Side-chain swaps in a minibinder against ribonuclease VapC

The target was the ribonuclease VapC from Rubrobacter, with this sequence: MSYPFRAAVLDTSVAVKWFVPEEGSERATSLRRAHLEGEIQLYVPDLLLMELANALRYTSLLSEERILDGLATFSALDISIVPFSIEALRASIALSLEQDLAVYDAYFLAVAQELGLPFITADRKMLSRFTSEDGAVALGSI

The starting binder was a 74-residue minibinder: MTAKEELMLVDDFLYESKKLFEAAPIEEVDALLEELKEEIDETDFIDMNKRHMIDNVEDFHMLKLKAHAREAAQ

Predicted complex (target, then binder):
């Protein structure tokens, strides 16, 4: 499968599917594989690491060791981690107020917009609020 | 077995599989992949879980190959 873009930002709704089998996991795995094969460069805000740890904490009854191992597996993928950006935070506040979203959720899209990259998400709330004109791409559409 | 118990077994299998790839000599990783796929196929786990297991062991294999190639280039 080929993608319409060479780079993208993703959020926790996509990354969690690599560790927990659920709807959309096959599409998320294809994206991970395309990254490993060099077809697409994936980016995540550093905030994702906290959100992924939290998702693993609540999605299964994993021990500390197993949660840390999941994060180490994620790190081995060599996905580009985008450090905190005050400019992205400012943009996320505006998006949050305009669309009635948590700042944390808006921050992922704001980082993608700052980088000029599409934002891939499986979060129905994000997809209901943002369009392809905003840069949002449903995981299920690719 | 319950769905929760099956997911715990899936997690245990993937954790051990990852360690097996990390420890395996590079000339053995193709055979290891096929062995793990056979083990998964023989389980009575639901199809979604079996597909998840297959996908991840294939990626562990790819990660091992990439790590080996990276070391050879140093």
């Amino acid at each position: 499968m080929s993608y319409p873009f060479r780079a993208a930002v993703l959020d926790t709704s996509v990354a969690v599917k690599w560790f927990v089998p659920e709807e959309g996991s096959e599409r998320a795995t294809s994206l991970r594989r395309a990254h490993l094969e060099g077809e697409i460069q994936l980016y995540v805000p550093d905030l994702l690491l906290m959100e992924l740890a939290n998702a693993l904490r609540y999605t299964s009854l994993l021990s500390e060791e197993r949660i840390l191992d999941g994060l180490a597996t994620f790190s081995a993928l060599d996905i580009s981690i985008v450090p905190f950006s005050i400019e992205a935070l400012r943009a996320s506040i505006a998006l949050s107020l305009e669309q009635d979203l948590a700042v944390y959720d808006a921050y992922f899209l704001a980082v993608a917009q700052e980088l000029g990259l599409p934002f891939i998400t499986a979060d129905r709330k994000m997809l209901s609020r943002f369009t392809s004109e905003d840069g949002a791409v449903a995981l299920g559409s690719i | 077995m319950t769905a929760k118990e099956e997911l715990m077994l899936v997690d245990d299998f993937l954790y051990e599989s990852k360690k097996l790839f990390e420890a395996a000599p590079i000339e053995e990783v193709d055979a290891l992949l096929e062995e793990l796929k056979e083990e998964i196929d023989e389980t009575d786990f639901i199809d979604m879980n079996k597909r998840h297991m297959i996908d991840n062991v294939e990626d562990f294999h790819m990660l091992k190959l990439k790590a080996h190639a990276r070391e050879a280039a140093q």

The site was mostly helical, and the binder met it with helices 1 and 3. Helix 1 lay against the target's Leu62, Glu65, Arg66, Asp69 and Thr73. Helix 3 ran from the target's Phe19 and Pro21, past Glu26, Thr29 and the basic pair Arg32 and Arg33, to Leu36, Ala76, Leu77 and Asp78.

All the structures and binding effects here were computed, and none was measured. Each design was made from the best one so far, which we will call the template, and was compared with it.

1. R70Y was predicted to be highly detrimental to binding, relative to the starting template. Arg70, near the end of binder helix 3, had formed a salt bridge with the target's Asp78. Tyrosine replaced a flexible, charged side chain with a bulky neutral ring, which may have fitted poorly there. The variant could not be placed reliably on the target, so the cause stayed uncertain.

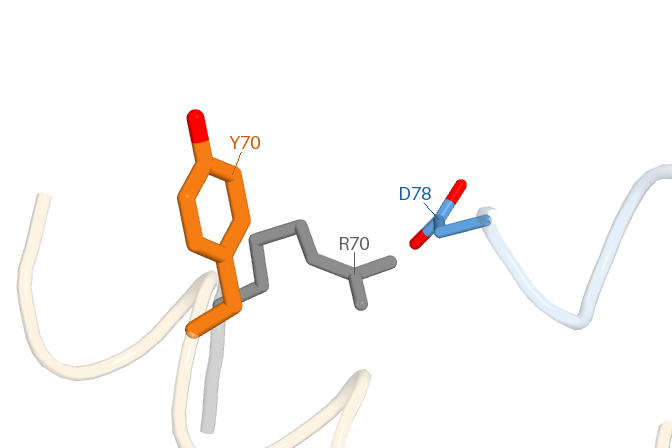
R70Y overlaid on the template's pose near target Asp78, with the old side chain in gray, the new one in orange and the target in blue. The close-ups each come from a single predicted structure, whose polar contacts are dashed; the text goes by what most predictions agree on, which may be fewer bonds.

2. Modelled binding for the E58D variant seemed far weaker than for the template. Glu58, on binder helix 3, had paired with the target's Arg33. Aspartate kept the negative charge but was one methylene shorter, so reach was the likely problem, although no trustworthy complex emerged to show it.

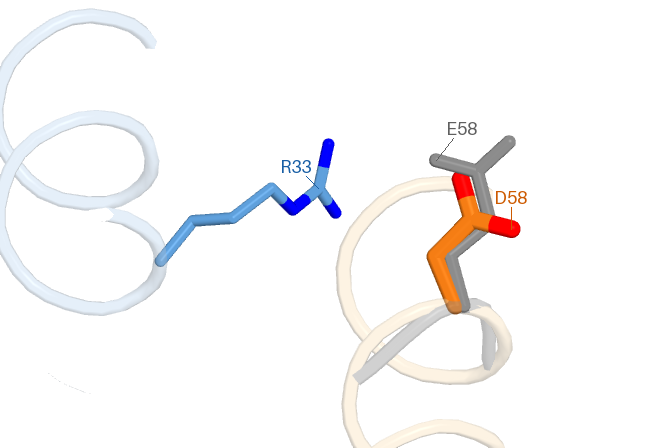
E58D laid onto the template's pose, beside target Arg33.

3. In this binder, R51Q boosted predicted binding. Arg51 on helix 3 had rested against the target's Glu26 in a salt bridge, whereas the neutral glutamine found no lasting partner. Elsewhere, the binder's Asp11 gained contact with target Leu61. These contacts did not readily explain why giving up a salt bridge helped. The design became the template.

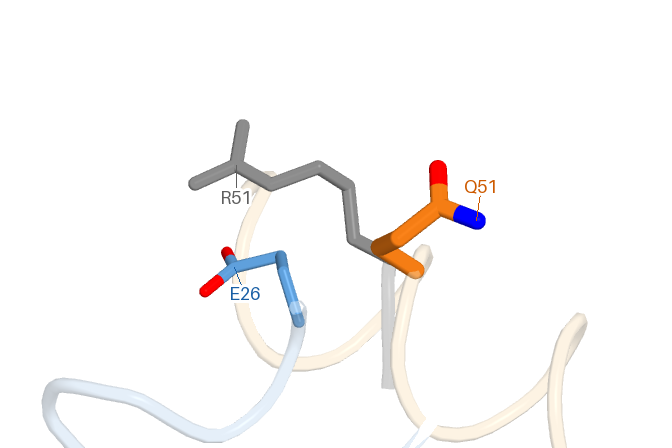
R51Q in close-up, with target Glu26.

4. D11E + D59Y was likely, relative to the template, very harmful to binding. On binder helix 1, Asp11 had touched target Leu61 and paired with Arg66, while Asp59 on helix 3 had bridged the target's Arg32 and Arg33. The variant had no dependable placement. Taking an acid away from those arginines was a plausible cause, but this design alone could not separate the swaps.

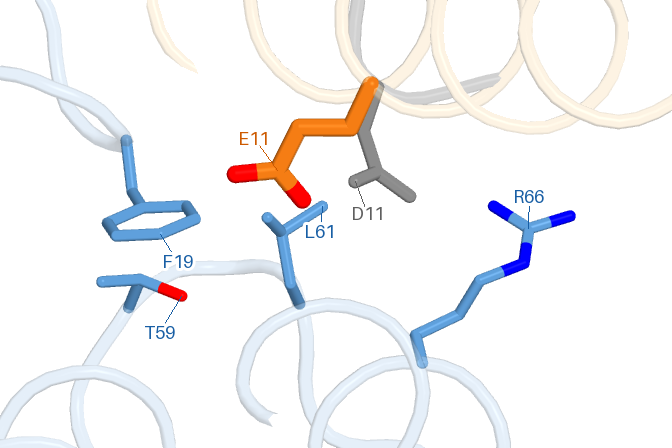
D11E superimposed on the template's pose, among target Phe19, Thr59, Leu61 and Arg66.

5. Computed binding strength for K4D + D55E seemed about level with the template. Lys4 on binder helix 1 had only grazed target Ser60, and aspartate there held no steady contact. On helix 3, Glu55 kept Asp55's packing against target Thr29 and its backbone hydrogen bond with Arg33, and added a hydrogen bond to Thr29. The binder's Asp11 lost target Leu61. The extra bond came with no net gain, and neither swap was kept.

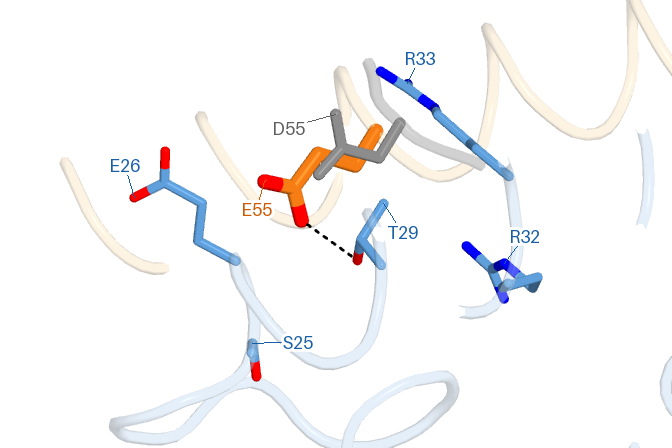
D55E with target Ser25, Glu26, Thr29, Arg32 and Arg33.

6. E58D, now in the binder carrying Gln51, reduced predicted binding. This time we could see the consequence: the shorter acid merely brushed target Arg33, and the salt bridge was gone. The binder's Asp55 also lost its backbone hydrogen bond with that arginine, and Asp11 lost target Leu61. This supported the idea that position 58 needed glutamate's length.

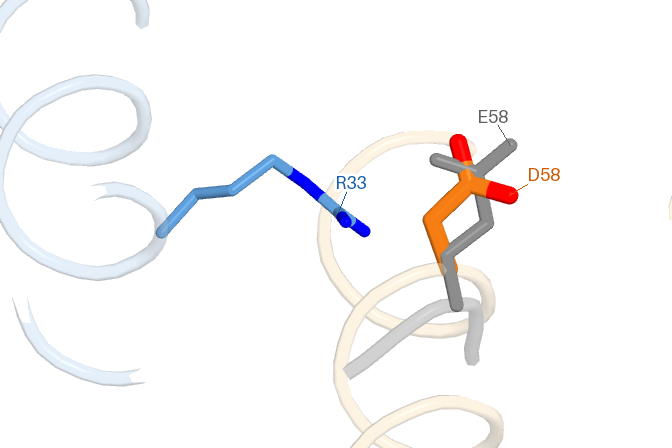
E58D in close-up, with target Arg33.

7. N56T + K66Y was expected to be strongly detrimental to binding, compared with the template. Both positions sat on binder helix 3, where Asn56 had hydrogen-bonded to target Arg32, and Lys66 to the backbone of target Leu36. A short, branched threonine and a bulky tyrosine might each have struggled to reproduce those bonds. With the swaps made together and no credible bound arrangement, neither could be singled out.

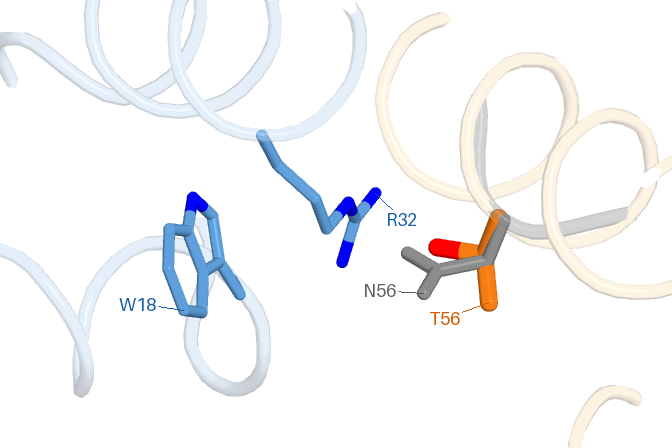
N56T overlaid on the template's pose, near target Trp18 and Arg32.

8. Predicted binding for D11E alone seemed stronger than for the template. The longer acid on binder helix 1 kept the salt bridge to target Arg66, and now lay against Leu62 and Arg66 in place of Leu61, which the binder's Lys4 picked up. The extra methylene probably improved packing while preserving the charge pair. This design became the template, and it suggested that the trouble in design 4 came from D59Y or from the combination.

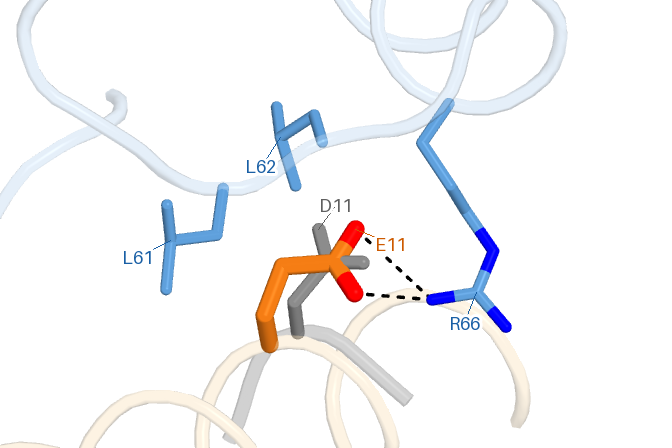
D11E with target Leu61, Leu62 and Arg66.

9. H52F + M62I greatly boosted this binder's modelled binding. On helix 3, His52 had touched target Phe19 and Pro21; phenylalanine kept both and also reached Trp18, Val20 and Ser25. Farther along, Ile62 retained methionine's contacts with target Arg33 and Leu36 but not Glu37, and the binder's Met48 lost target Pro21. A nonpolar ring on a largely hydrophobic patch was an appealing explanation, though neither swap was tested alone. Both were carried forward.

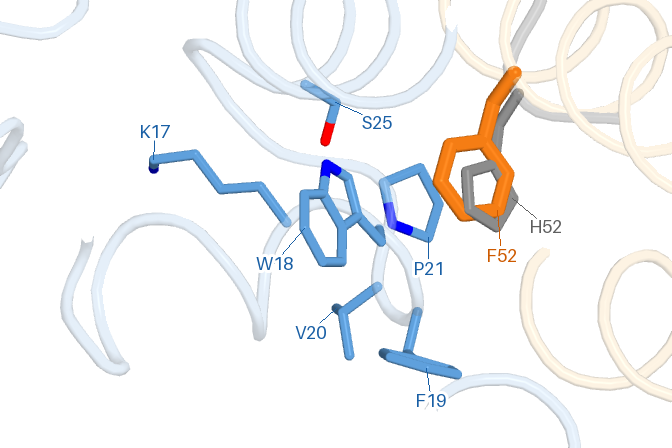
H52F among target Lys17, Trp18, Phe19, Val20, Pro21 and Ser25.

10. E11Q + I62W was predicted to be very damaging to binding, relative to the new template. The binder's Gln11 still touched target Leu62 but no longer engaged Arg66, while Trp62 kept target Leu36 and traded Arg33 for Glu37. Other contacts went too: binder Lys18 with the backbone of target Asp69, Leu63 with target Ala76, and the packing of Lys66 on target Leu36. The missing charge, the large indole or both could have unsettled the interface.

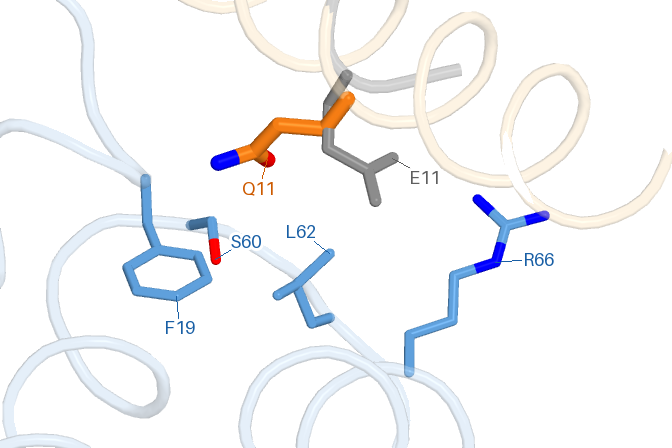
E11Q with target Phe19, Ser60, Leu62 and Arg66.

11. Computed binding for Y15D seemed much weaker than for the template. Tyr15 on binder helix 1 had hydrogen-bonded to target Glu65 and lain against Arg66 and Asp69. Aspartate removed the ring and would have put a negative charge near those target acids. Lost packing and repulsion were reasonable inferences, but the variant's position was too uncertain to check them.

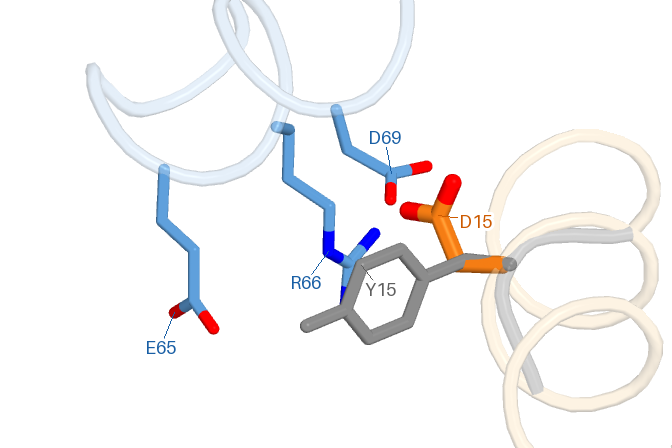
Y15D laid onto the template's pose, with target Glu65, Arg66 and Asp69.

12. In this binder, D59E sharply reduced predicted binding. Asp59 on helix 3 had nestled against target Arg32 and Leu36, with salt bridges to Arg32 and Arg33. Glutamate offered the same charge, yet gave no convincing complex. The spot apparently called for a short acid, a reading that also fitted the poor result of the design containing D59Y.

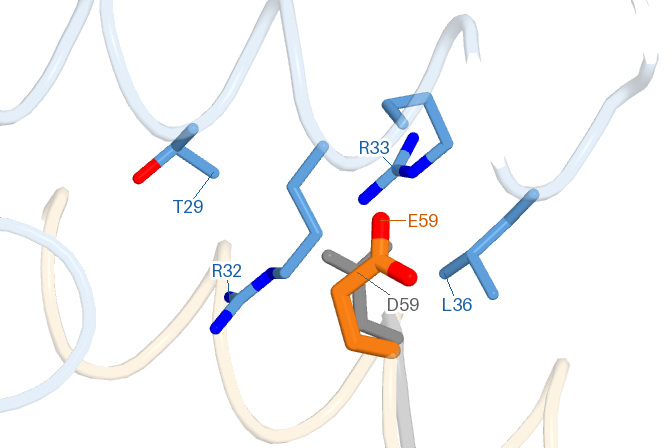
D59E superimposed on the template's pose, with target Thr29, Arg32, Arg33 and Leu36.

13. Q51R was predicted to be beneficial for binding, relative to the template. It restored the original arginine on binder helix 3, along with its packing and salt bridge to target Glu26, which glutamine had scarcely reached. Recall that the opposite swap had helped in design 3. Positions 11, 52 and 62 had changed since, so the value of this charge pair probably depended on its surroundings. This design became the template.

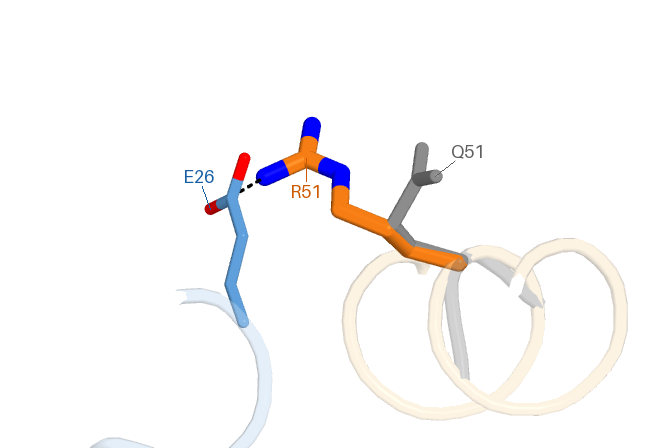
Q51R in close-up, with target Glu26.

14. Modelled binding strength for M48G seemed roughly level with the template. Met48 on binder helix 3 had leaned on the target's Glu22, and glycine left no stable contact. The binder's Lys18 also lost its hydrogen bond to the backbone of target Asp69, and Arg70 its salt bridge with target Asp78. These contacts looked dispensable here, hinting that design 1 had suffered from more than a lost bridge. The template kept methionine.

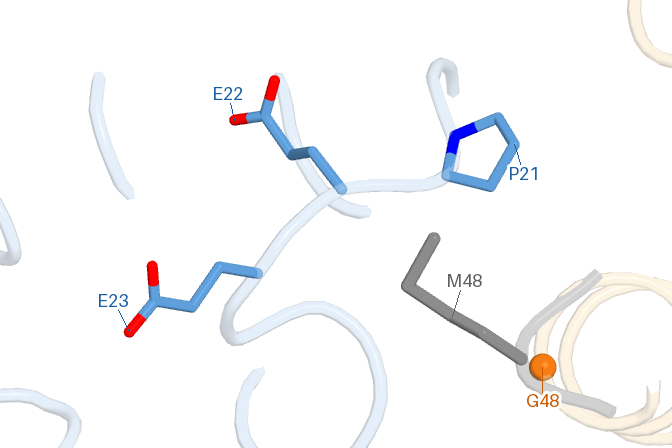
M48G beside target Pro21, Glu22 and Glu23.

15. E11I greatly reduced this binder's expected binding. Glu11 on helix 1 had combined packing on target Leu62 and Arg66 with a salt bridge to that arginine. Isoleucine could offer only nonpolar surface, and no reliable binding mode was found. Taken with the aspartate and glutamine variants, this suggested that the position needed a negative charge, preferably on the longer side chain.

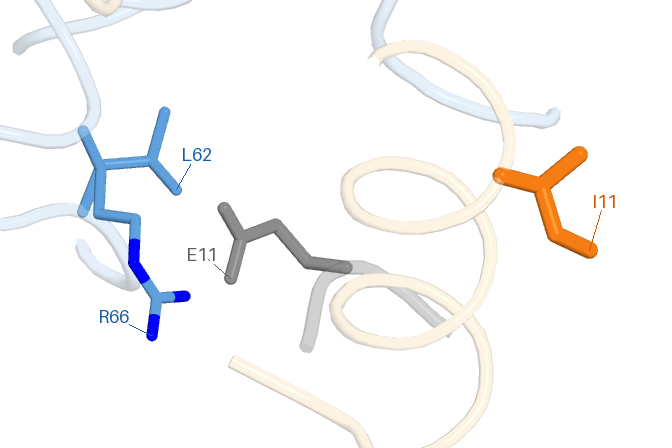
E11I overlaid on the template's pose, near target Leu62 and Arg66.

16. E58D was predicted to be severely detrimental to binding, relative to the current template. The binder's Glu58 had still been paired with target Arg33, and shortening it left the complex poorly defined. The gains made elsewhere had apparently done nothing to relax the need for reach at this position.

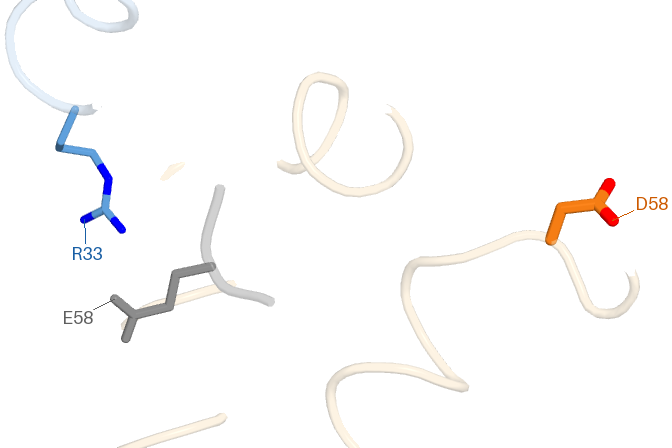
E58D laid onto the template's pose, next to target Arg33.

17. Computed binding for L63H + K66F seemed far weaker than for the template. On binder helix 3, Leu63 had sat against target Ala76 and Leu77, while Lys66 had touched target Leu36 and hydrogen-bonded to its backbone. Histidine brought polarity to a nonpolar patch, and phenylalanine's side chain could not donate that bond. Either might have mattered, and there was no secure placement to inspect.

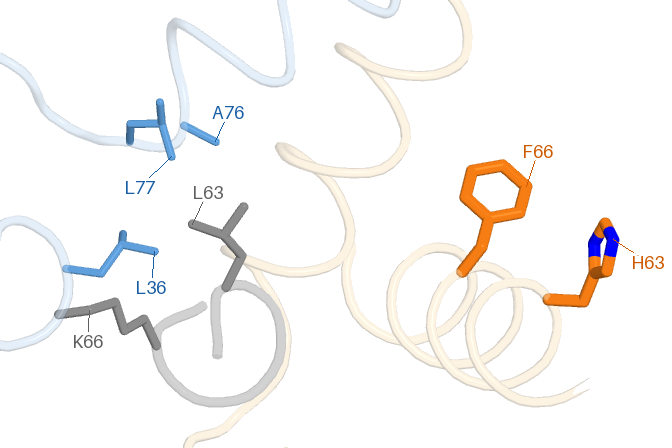
L63H + K66F superimposed on the template's pose, with target Leu36, Ala76 and Leu77.

18. In this binder, L63V did not appreciably alter predicted binding. Where leucine on helix 3 had packed against target Ala76 and Leu77, the smaller valine only skimmed them and Leu36. Hydrogen bonds from binder Lys18 to target Thr73 and the Asp69 backbone disappeared, as did the backbone bond between binder Asp55 and target Arg33. Staying nonpolar may have sufficed, though the contacts did not explain why these losses cost so little. The template kept leucine.

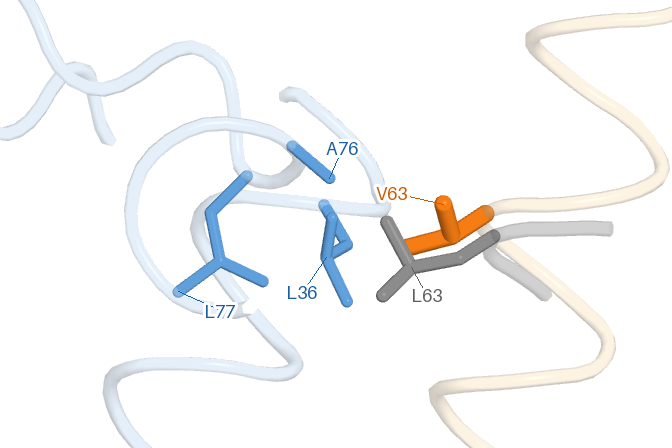
L63V with target Leu36, Ala76 and Leu77.

The best binder overall was design 13, which was predicted to bind far better than the start and had a confidently modelled interface. It carried D11E + H52F + M62I, with position 51 back at arginine.

Its sequence was: MTAKEELMLVEDFLYESKKLFEAAPIEEVDALLEELKEEIDETDFIDMNKRFMIDNVEDFHILKLKAHAREAAQ

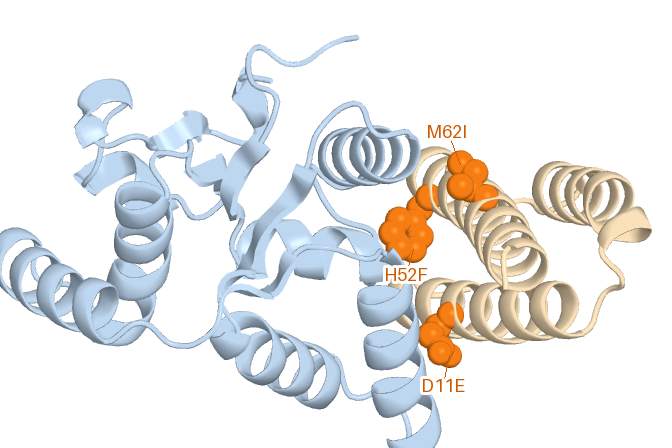
The whole final complex, with the target in pale blue, the binder in pale orange and the side chains that differ from the start as orange spheres.

So what did this target want from a binder? First, the predictions favored acids of particular lengths opposite its arginines: glutamate at binder position 11 for target Arg66, glutamate at 58 for Arg33, and aspartate at 59 for Arg32 and Arg33. Second, they favored nonpolar packing, with binder Phe52 on the target's Trp18 to Pro21 stretch and Ile62 against target Arg33 and Leu36, a gain seen only as a pair. They also favored keeping binder Tyr15 beside target Glu65, Arg66 and Asp69, and an aliphatic residue, leucine or valine, at binder position 63. Arginine at 51 was preferred in the final setting, while the side chain at 48 could be spared.

The binder swaps to avoid, on these predictions, were a shorter acid at 58, a longer one at 59, loss of the charge at 11, aspartate at 15 and tyrosine at 70. Threonine at 56, tyrosine at 59, tryptophan at 62, histidine at 63 and aromatic rings at 66 appeared only in unfavorable pairs, so they deserved caution, with their individual costs unknown.